# Side-chain choices in a minibinder for a DJ-1/PfpI domain protein

The target is a DJ-1/PfpI domain-containing protein from Mycoplasma todarodis: MNVGGDMKNIAILVADGFEDTELIGAIDFWTREEIDFDLISIHNKKEVKGSYFAKIDTIPIDGINFDNYEHLFIPGGKSGVHFQNFNRTTEIILDFYNKNKGVFAICAAPLLLHQANILKDKTFTCWPGLNLPKSTNSECEISGNVITGRDYLSTISFAKEVSKYIKK

The starting design is a 79-residue minibinder: MSDRDLKELATAVALFGLALDEGASERYYRRIYRILEDVVRRVRRGEDVDEEEVARELGISVDGDAEFEFLRRFISRLR

Modelled complex:
Amino acid sequence: MNVGGDMKNIAILVADGFEDTELIGAIDFWTREEIDFDLISIHNKKEVKGSYFAKIDTIPIDGINFDNYEHLFIPGGKSGVHFQNFNRTTEIILDFYNKNKGVFAICAAPLLLHQANILKDKTFTCWPGLNLPKSTNSECEISGNVITGRDYLSTISFAKEVSKYIKK
Amino acid sequence: MSDRDLKELATAVALFGLALDEGASERYYRRIYRILEDVVRRVRRGEDVDEEEVARELGISVDGDAEFEFLRRFISRLR
């Protein structure tokens, strides 16, 4: 098992239709904060397209060892149906959560955490259109190792809280 | 309609609304809700549901589209 010096901060799961502001805004902020990450395609492709116009280079998921990452991030957007169709979504979320690694999700992506049953006793926010019970509708919520963001307008607030969590 | 059916419906409406109409008005969400609620009712009455017809009503492509795959899963989970 290879840990230590090969560890990266964030594994970012992406799919076609990702919310351009949420992904690009967060990774721009984290890059400036010297937080590293890999963009990982659940389509197993070397490129994904955002909801509007962004095209982002990615690493195919088949080449990924998630043990090499400290935290998990999932952006929202039109990509939600892809995560629902992807058979490893819950498995990956639980792998990070059960190892006490950070699990971060914004907008529609907190639905995936809810479906994995990791939000039961947590304070969380999400895109209001999900109508998830007990969502606070705050821009960002921090509850242990889980950080959630509300929508694309909350991207920087969310990214700042993630940065604080990682650097503490 | 059972609590489980209502939860499945709400999730599907949210995800289709997001996928099909970025920044969608309440009008689009109500239309999606009506279409999908009718599907739930027909399945519960034991009626046959034509997945391709529902896809056309929602405005989604049947040619390997992720939305169509999700629709089929939604209907399957109701049965």
């Amino acid at each position: 098992m290879n840990v230590g010096g090969d560890m990266k901060n964030i594994a970012i799961l992406v799919a076609d239709g990702f919310e351009d502001t949420e992904l690009i805004g967060a990774i721009d902020f984290w890059t400036r904060e010297e937080i590293d990450f890999d963009l990982i395609s659940i389509h197993n492709k070397k490129e994904v397209k955002g909801s509007y116009f962004a095209k982002i280079d990615t690493i195919p998921i088949d080449g990924i060892n998630f043990d090499n990452y400290e935290h998990l991030f999932i952006p929202g957007g039109k990509s939600g149906v892809h995560f629902q169709n992807f058979n490893r979504t819950t498995e990956i979320i639980l792998d990070f959560y059960n190892k006490n690694k950070g699990v971060f999700a914004i907008c529609a992506a907190p639905l995936l955490l809810h479906q994995a049953n990791i939000l039961k006793d947590k304070t969380f926010t999400c895109w209001p259109g999900l109508n998830l019970p007990k969502s606070t509708n705050s821009e960002c919520e921090i509850s242990g190792n889980v950080i959630t963001g509300r929508d694309y307008l909350s991207t920087i607030s969310f990214a700042k809280e993630v940065s604080k969590y990682i650097k503490k | 309609m059972s609590d489980r059916d209502l939860k499945e419906l709400a999730t599907a409406v949210a995800l289709f609304g997001l996928a099909l109409d970025e920044g969608a008005s309440e009008r689009y969400y109500r239309r999606i809700y009506r279409i999908l609620e009718d599907v739930v009712r027909r399945v519960r009455r034991g009626e046959d549901v034509d997945e391709e017809e529902v896809a056309r009503e929602l405005g989604i492509s049947v040619d390997g589209d992720a939305e169509f795959e999700f629709l089929r899963r939604f209907i399957s989970r109701l049965r």

The site includes target Val81, His82, Gln84, Asn85, Leu111 and Leu130 in helices, and Gly77, Lys78 and Trp127 in loops. The binder approaches mainly with helices 1 and 4. All structures and outcomes here are computed, and none comes from an experiment.

Each mutant is built on, and compared with, the best design so far. Residues belong to the binder unless marked as the target's.

## Ala14Leu + Leu15Met + Glu22Asp

What follows from changing two helix 1 residues and shortening a loop acid?

Prediction: The mutant is far less likely to bind, by the model. Ala14 originally touches target Leu130, Leu15 meets target Gln84 and Leu111, and Glu22 hydrogen-bonds to target Tyr52. The mutant cannot be placed reliably, so the cause is unclear.

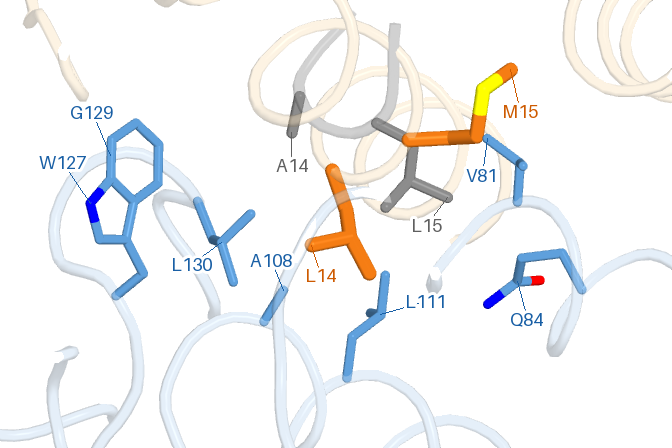
Ala14Leu and Leu15Met near target Gln84, Leu111 and Leu130, with old side chains gray, new ones orange and target residues blue. Throughout, dashed lines are the polar contacts of just the one model drawn; the text follows the consensus of the predictions, so the two can differ.

## Lys7Asn + Leu18Lys

How does helix 1 respond when its lysine charge moves?

Prediction: Modelled binding becomes much less likely, with no dependable bound structure. Lys7 has no lasting target contact, whereas Leu18 rests against target Gly77 and Trp127. A charge beside that aromatic ring is the likelier problem.

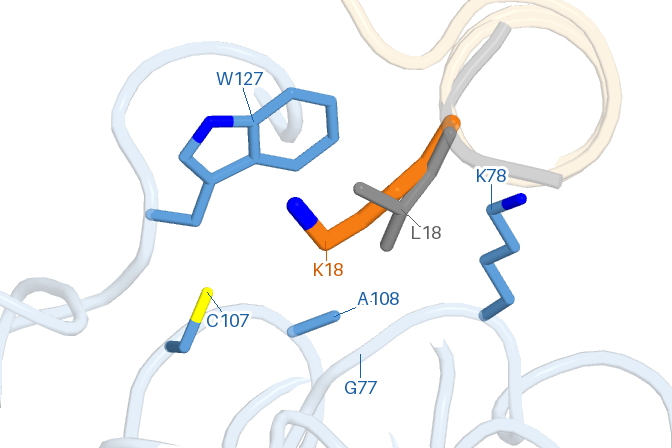
Leu18Lys near target Gly77 and Trp127.

## Ala10Gln + Phe70Tyr

What do an amide in helix 1 and a hydroxyl in helix 4 do?

Prediction: This mutant is more likely to bind, by the model, and both substitutions are kept. Position 10 stays clear of the target, and Tyr70 lies against target Val81 and Gln84 as Phe70 did. These unchanged contacts do not explain the gain.

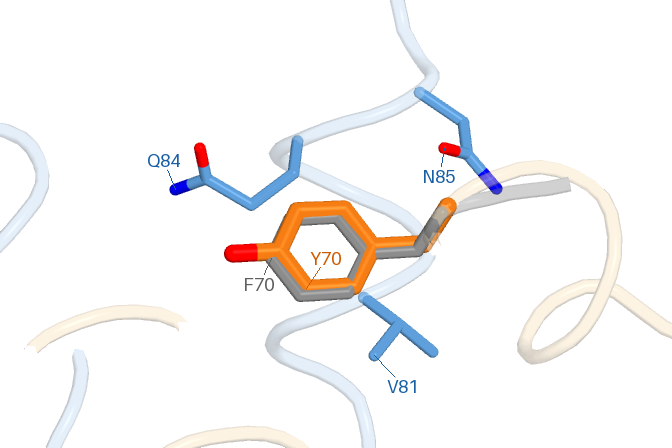
Phe70Tyr beside target Val81, Gln84 and Asn85.

## Leu15Ala + Tyr70Trp

Can helix 1 trade bulk with helix 4?

Prediction: The computed chance of binding drops sharply, and placement becomes uncertain. Leu15 had reached target Gly80, Gln84 and Leu111, and Tyr70 target Val81 and Gln84. Alanine may leave a gap, or tryptophan may crowd the surface.

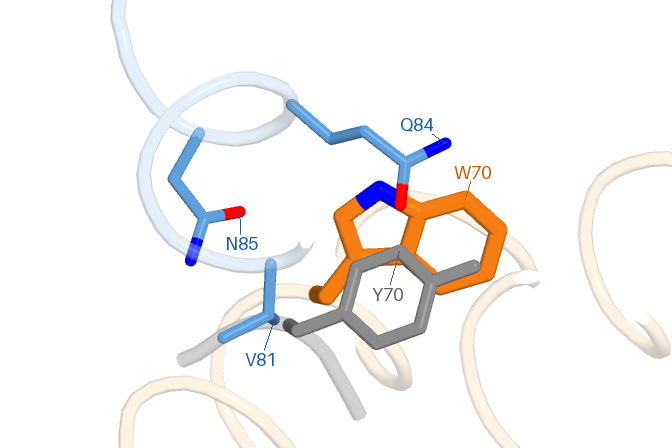
Tyr70Trp near target Val81, Gln84 and Asn85.

## Asp21Gly + Gly23Ala + Tyr29Met

What happens when the first loop and helix 2 change together?

Prediction: The model finds binding more likely, and all three substitutions carry forward. Ala23 gains a contact with target Trp127, while Met29 gives up the one Tyr29 made. Position 21 still only grazes target Lys78. The new methyl group may suit the tryptophan ring, though its contribution is not isolated.

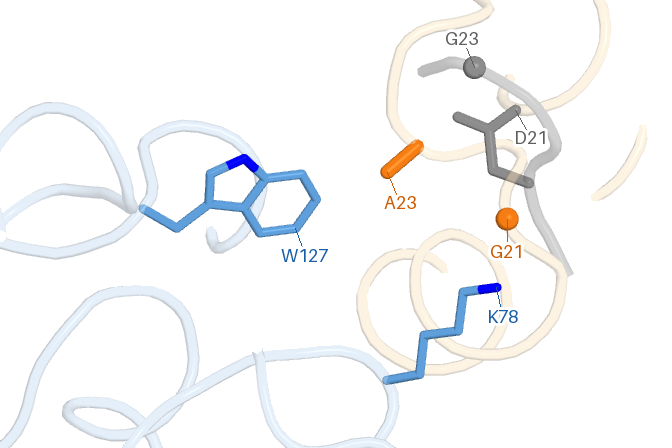
Asp21Gly and Gly23Ala with target Lys78 and Trp127.

## Leu18Lys + Glu67Asp

How does lysine in helix 1 fare with a shorter acid in helix 4?

Prediction: Binding is far less likely in the model. Leu18 touched target Trp127; Lys18 also reaches target Gly77 and Ala108. Position 67 still brushes target Val81, but Ala66 loses target His82. Lysine's wider reach probably cannot repay the cost of shielding its charge from water.

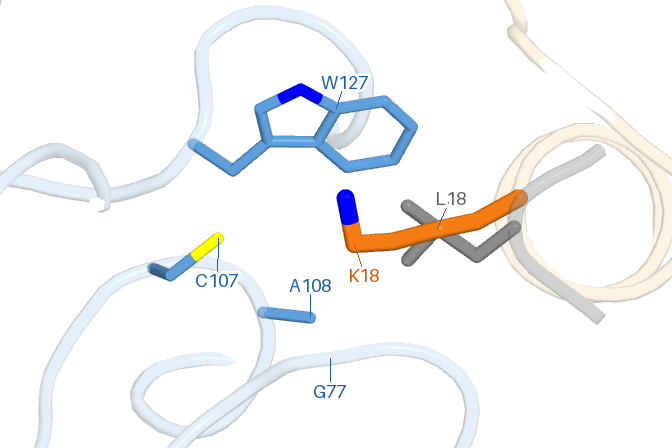
Leu18Lys among target Gly77, Ala108 and Trp127.

## Leu15Met + Ala23Leu + Glu69Asn

What comes of altering helix 1, the first loop and helix 4 at once?

Prediction: The mutant is much less likely to bind, by the model. Met15 trades target Leu111 for Gly80 and Val81 while keeping Gln84. Leu23 loses target Trp127, and Asn69 scarcely reaches target Asn85, which Glu69 lay against. Thr11 and Ala66 also lose target Leu111 and His82, respectively, suggesting a generally looser fit.

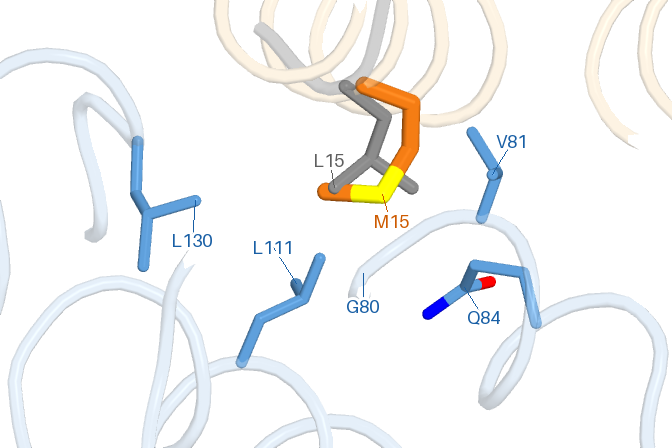
Leu15Met near target Gly80, Val81, Gln84 and Leu111.

## Ala14Arg + Leu18Ala

What if one helix 1 position grows while another shrinks?

Prediction: The modelled likelihood of binding falls steeply, and no trustworthy complex emerges. Arginine puts a long, charged chain where Ala14 met target Leu130, and alanine removes most of the side chain that met target Trp127. Either could spoil this nonpolar patch.

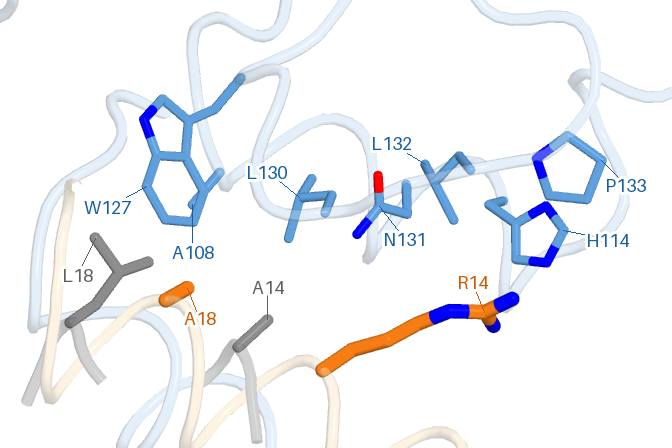
Ala14Arg and Leu18Ala near target Trp127 and Leu130.

## Lys7Gln + Ala19Met

How do glutamine and methionine fare in helix 1?

Prediction: Binding is less likely, by the model. Position 7 remains away from the target. Ala19 only skimmed target Lys78 and Val81, whereas Met19 settles against that valine. The closer contact does not account for the decline.

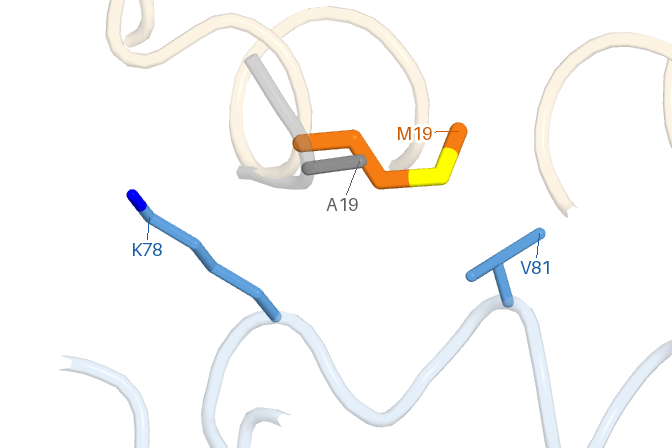
Ala19Met beside target Lys78 and Val81.

## Ala14Gln + Leu18Trp + Glu67Phe

What is the effect of larger side chains in helices 1 and 4?

Prediction: The model makes this mutant far less likely to bind and cannot position it with confidence. Ala14 and Leu18 had fitted against target Leu130 and Trp127, with Glu67 just brushing target Val81. Crowding is a plausible cause.

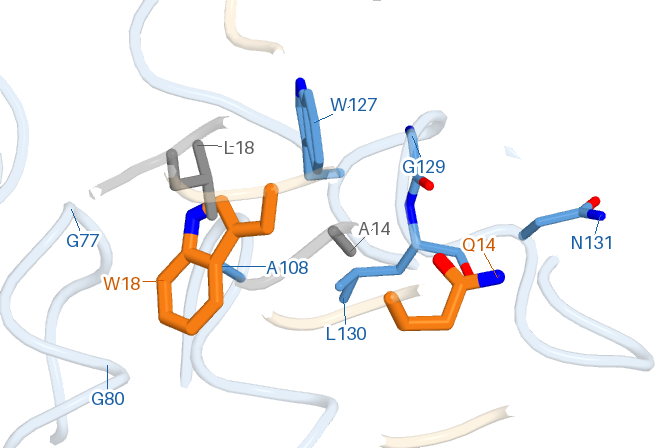
Leu18Trp and Ala14Gln near target Trp127 and Leu130.

## Ala14Thr + Leu18Arg

How do a hydroxyl and a positive charge behave in helix 1?

Prediction: Computed binding is much less likely. Thr14 keeps target Leu130. Arg18 keeps target Trp127, adds Gly77 and Lys78, and hydrogen-bonds to that glycine's backbone. However, Ala23 loses target Trp127 and Ala66 loses target His82. The new bond may not offset a partly buried charge and a disturbed fit.

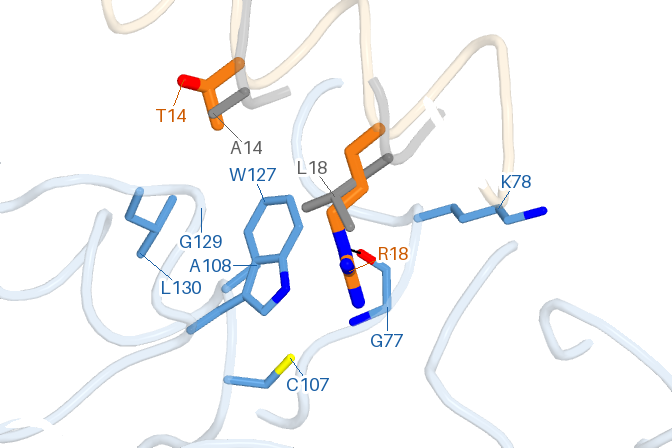
Leu18Arg and Ala14Thr with target Gly77, Lys78, Trp127 and Leu130.

## Leu18Ile + Tyr70Asn

What do a leucine isomer in helix 1 and an amide in helix 4 bring?

Prediction: The mutant is far less likely to bind, by the model. The binder shifts: Ile18 leaves target Trp127 for Ala108 and Leu130, and Asn70 loses the ring's contacts with target Val81 and Gln84. Lys7 and Gln10 gain target Gln115 and His114, but Thr11, Ala23 and Ala66 lose their partners. Side-chain shape at 18 or 70 seems to help seat the binder.

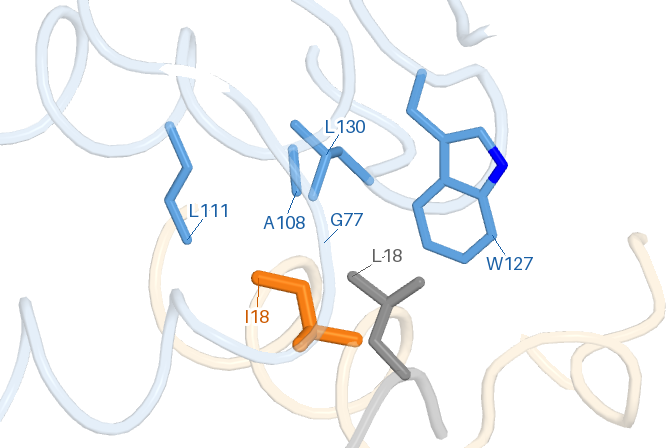
Leu18Ile among target Ala108, Trp127 and Leu130.

## Ala19Arg + Ala23Gly + Met29Leu

What results from changes running from helix 1 into helix 2?

Prediction: The chance of binding is far lower in the model. Arg19 only grazes target Lys78, Gly23 loses target Trp127, and position 29 stays out of contact. Glu22 and Glu67 gain target Tyr152 and Val81. The missing methyl group, or arginine's charge near the lysine, may outweigh those gains.

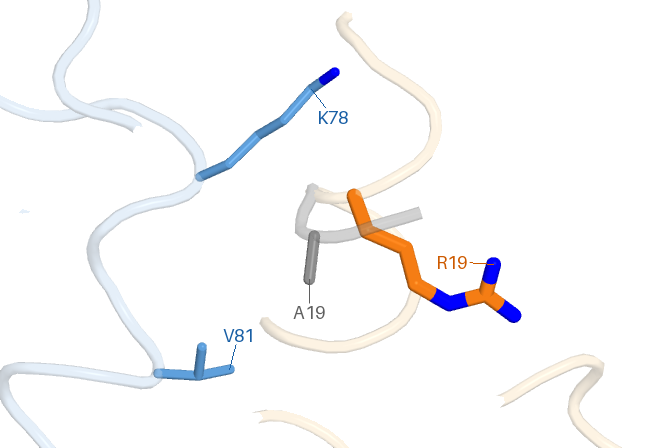
Ala19Arg near target Lys78 and Val81.

## Ala14Ile + Ala23Gln

What happens when alanines in helix 1 and the first loop both grow?

Prediction: This design is much less likely to bind, by the model. Ile14 still meets target Leu130, but Gln23 loses target Trp127. Glycine, leucine and glutamine at 23 all miss that ring, suggesting a space sized for alanine.

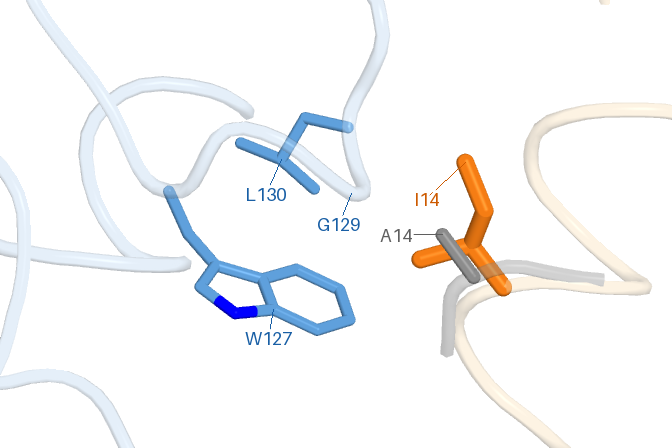
Ala14Ile near target Trp127 and Leu130.

## Ala14Gln + Tyr70Phe

How does an amide in helix 1 combine with the original helix 4 ring?

Prediction: Binding becomes far less likely, by the model. Gln14 keeps target Leu130 and adds a hydrogen bond to its backbone, while Phe70 retains target Val81 and Gln84. No lost contact explains the drop; glutamine's bulk or the missing hydroxyl could be responsible.

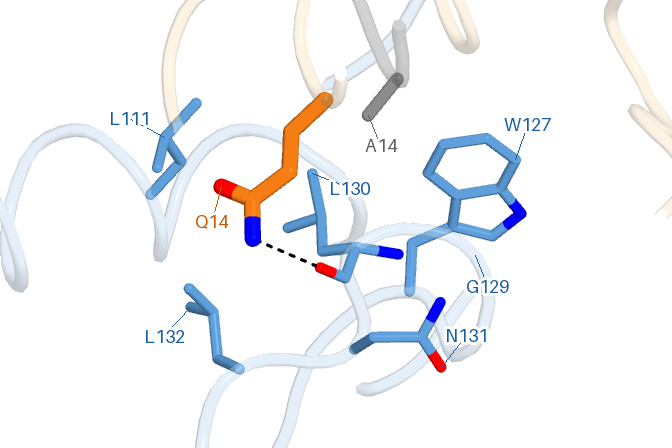
Ala14Gln beside target Gly129 and Leu130.

## Ala24Asp + Asp65Ser

What if one loop gains an acid and another loses one?

Prediction: The model rates this mutant more likely to bind, making it the best design so far. Neither position holds a target contact before or after. Aspartate and serine often stabilize turns and helix starts, so an effect on the binder's own shape is possible.

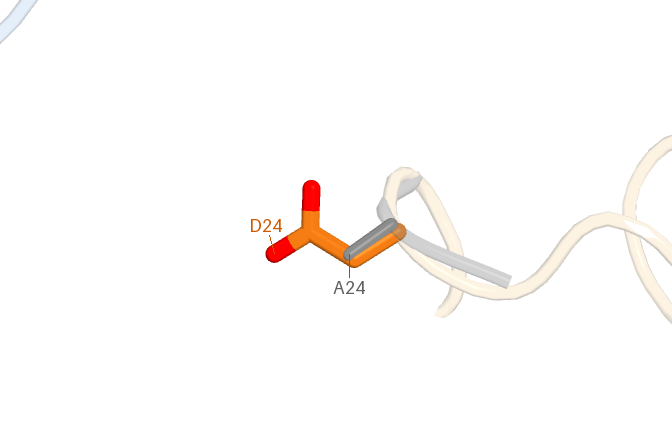
Ala24Asp, with no target residue close enough to be drawn.

## Ala14Pro + Leu18Arg + Ala66Ser

How do proline and arginine in helix 1 fare with serine in helix 4?

Prediction: The computed likelihood of binding is greatly reduced. Pro14 touches target Trp127 as well as Leu130. Arg18 keeps target Trp127 and bonds to the target Gly77 backbone. Ser66 hydrogen-bonds to target His82, which alanine simply touched, and keeps its backbone bond to target Asn85. Helix strain from proline, or arginine's charge, may outweigh these additions.

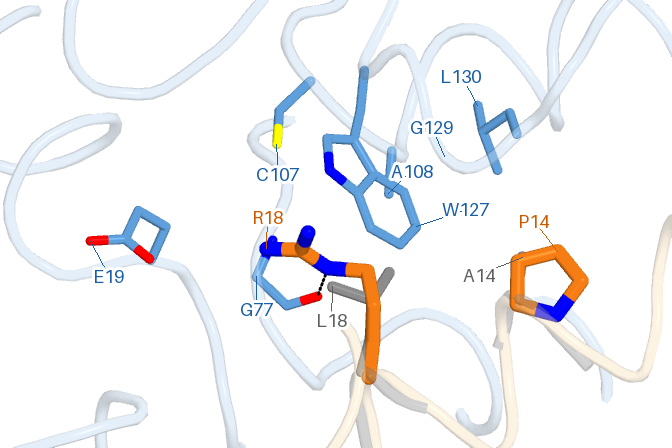
Leu18Arg and Ala14Pro with target Gly77, Trp127 and Leu130.

## Ala14Gln + Ala66Val + Glu69Arg

What follows when alanines in helices 1 and 4 grow and a charge reverses?

Prediction: The mutant is far less likely to bind, by the model. Gln14 keeps target Leu130 and bonds to the target Gly129 backbone, while Val66 and Ala19 gain target Val81. But the hold on target Asn85 loosens: position 66 loses its backbone bond, Arg69 hardly reaches it, and Arg73 no longer lies against it. That loss probably contributes.

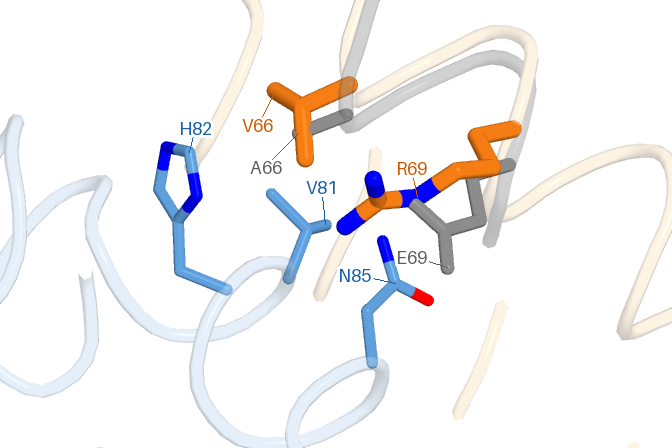
Ala66Val and Glu69Arg near target Val81, His82 and Asn85.

## The resulting design

The best design overall carries Ala10Gln + Asp21Gly + Gly23Ala + Ala24Asp + Tyr29Met + Asp65Ser + Phe70Tyr. By the model, it is far more likely to bind than the starting design, and its interface is predicted with confidence.

Its sequence is: MSDRDLKELQTAVALFGLALGEADSERYMRRIYRILEDVVRRVRRGEDVDEEEVARELGISVDGSAEFEYLRRFISRLR

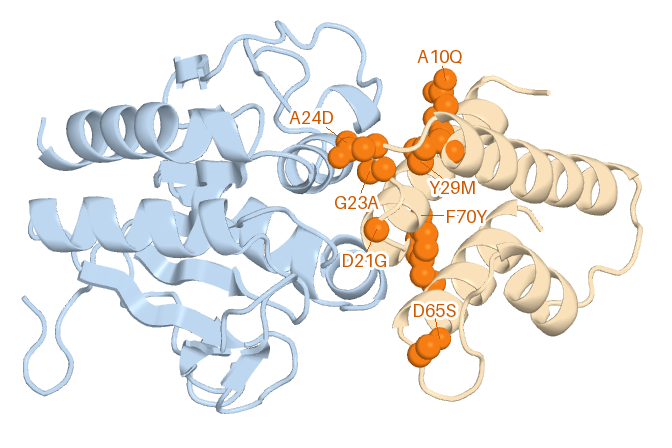
The whole final complex, with the target pale blue, the binder pale orange and side chains that differ from the start as orange spheres.

## What the target wants from a binder

Because substitutions always came in groups, preferences at single positions are inferences.

Around helix 1, the predictions favor a closely fitted, mostly nonpolar surface: small Ala14 against target Leu130, Leu15 against target Gly80, Gln84 and Leu111, and Thr11 beside that same leucine. Target Trp127 is best met by Leu18 and the loop's small Ala23.

On helix 4, they favor small Ala66 at target His82 and an aromatic Tyr70 over target Val81 and Gln84. Target Asn85 anchors this side, with Glu69 and Arg73 lying against it and backbone-involving hydrogen bonds linking it to Ala66, Tyr70 and Arg73.

The predictions argue against enlarging positions 14, 19 or 23, replacing Leu15 or Leu18, and loosening the hold on target Asn85. Positive charge at 18 looks especially unpromising. Extra hydrogen bonds from positions 14 or 18 never make up for the accompanying changes, so the model favors preserving the fit over adding contacts.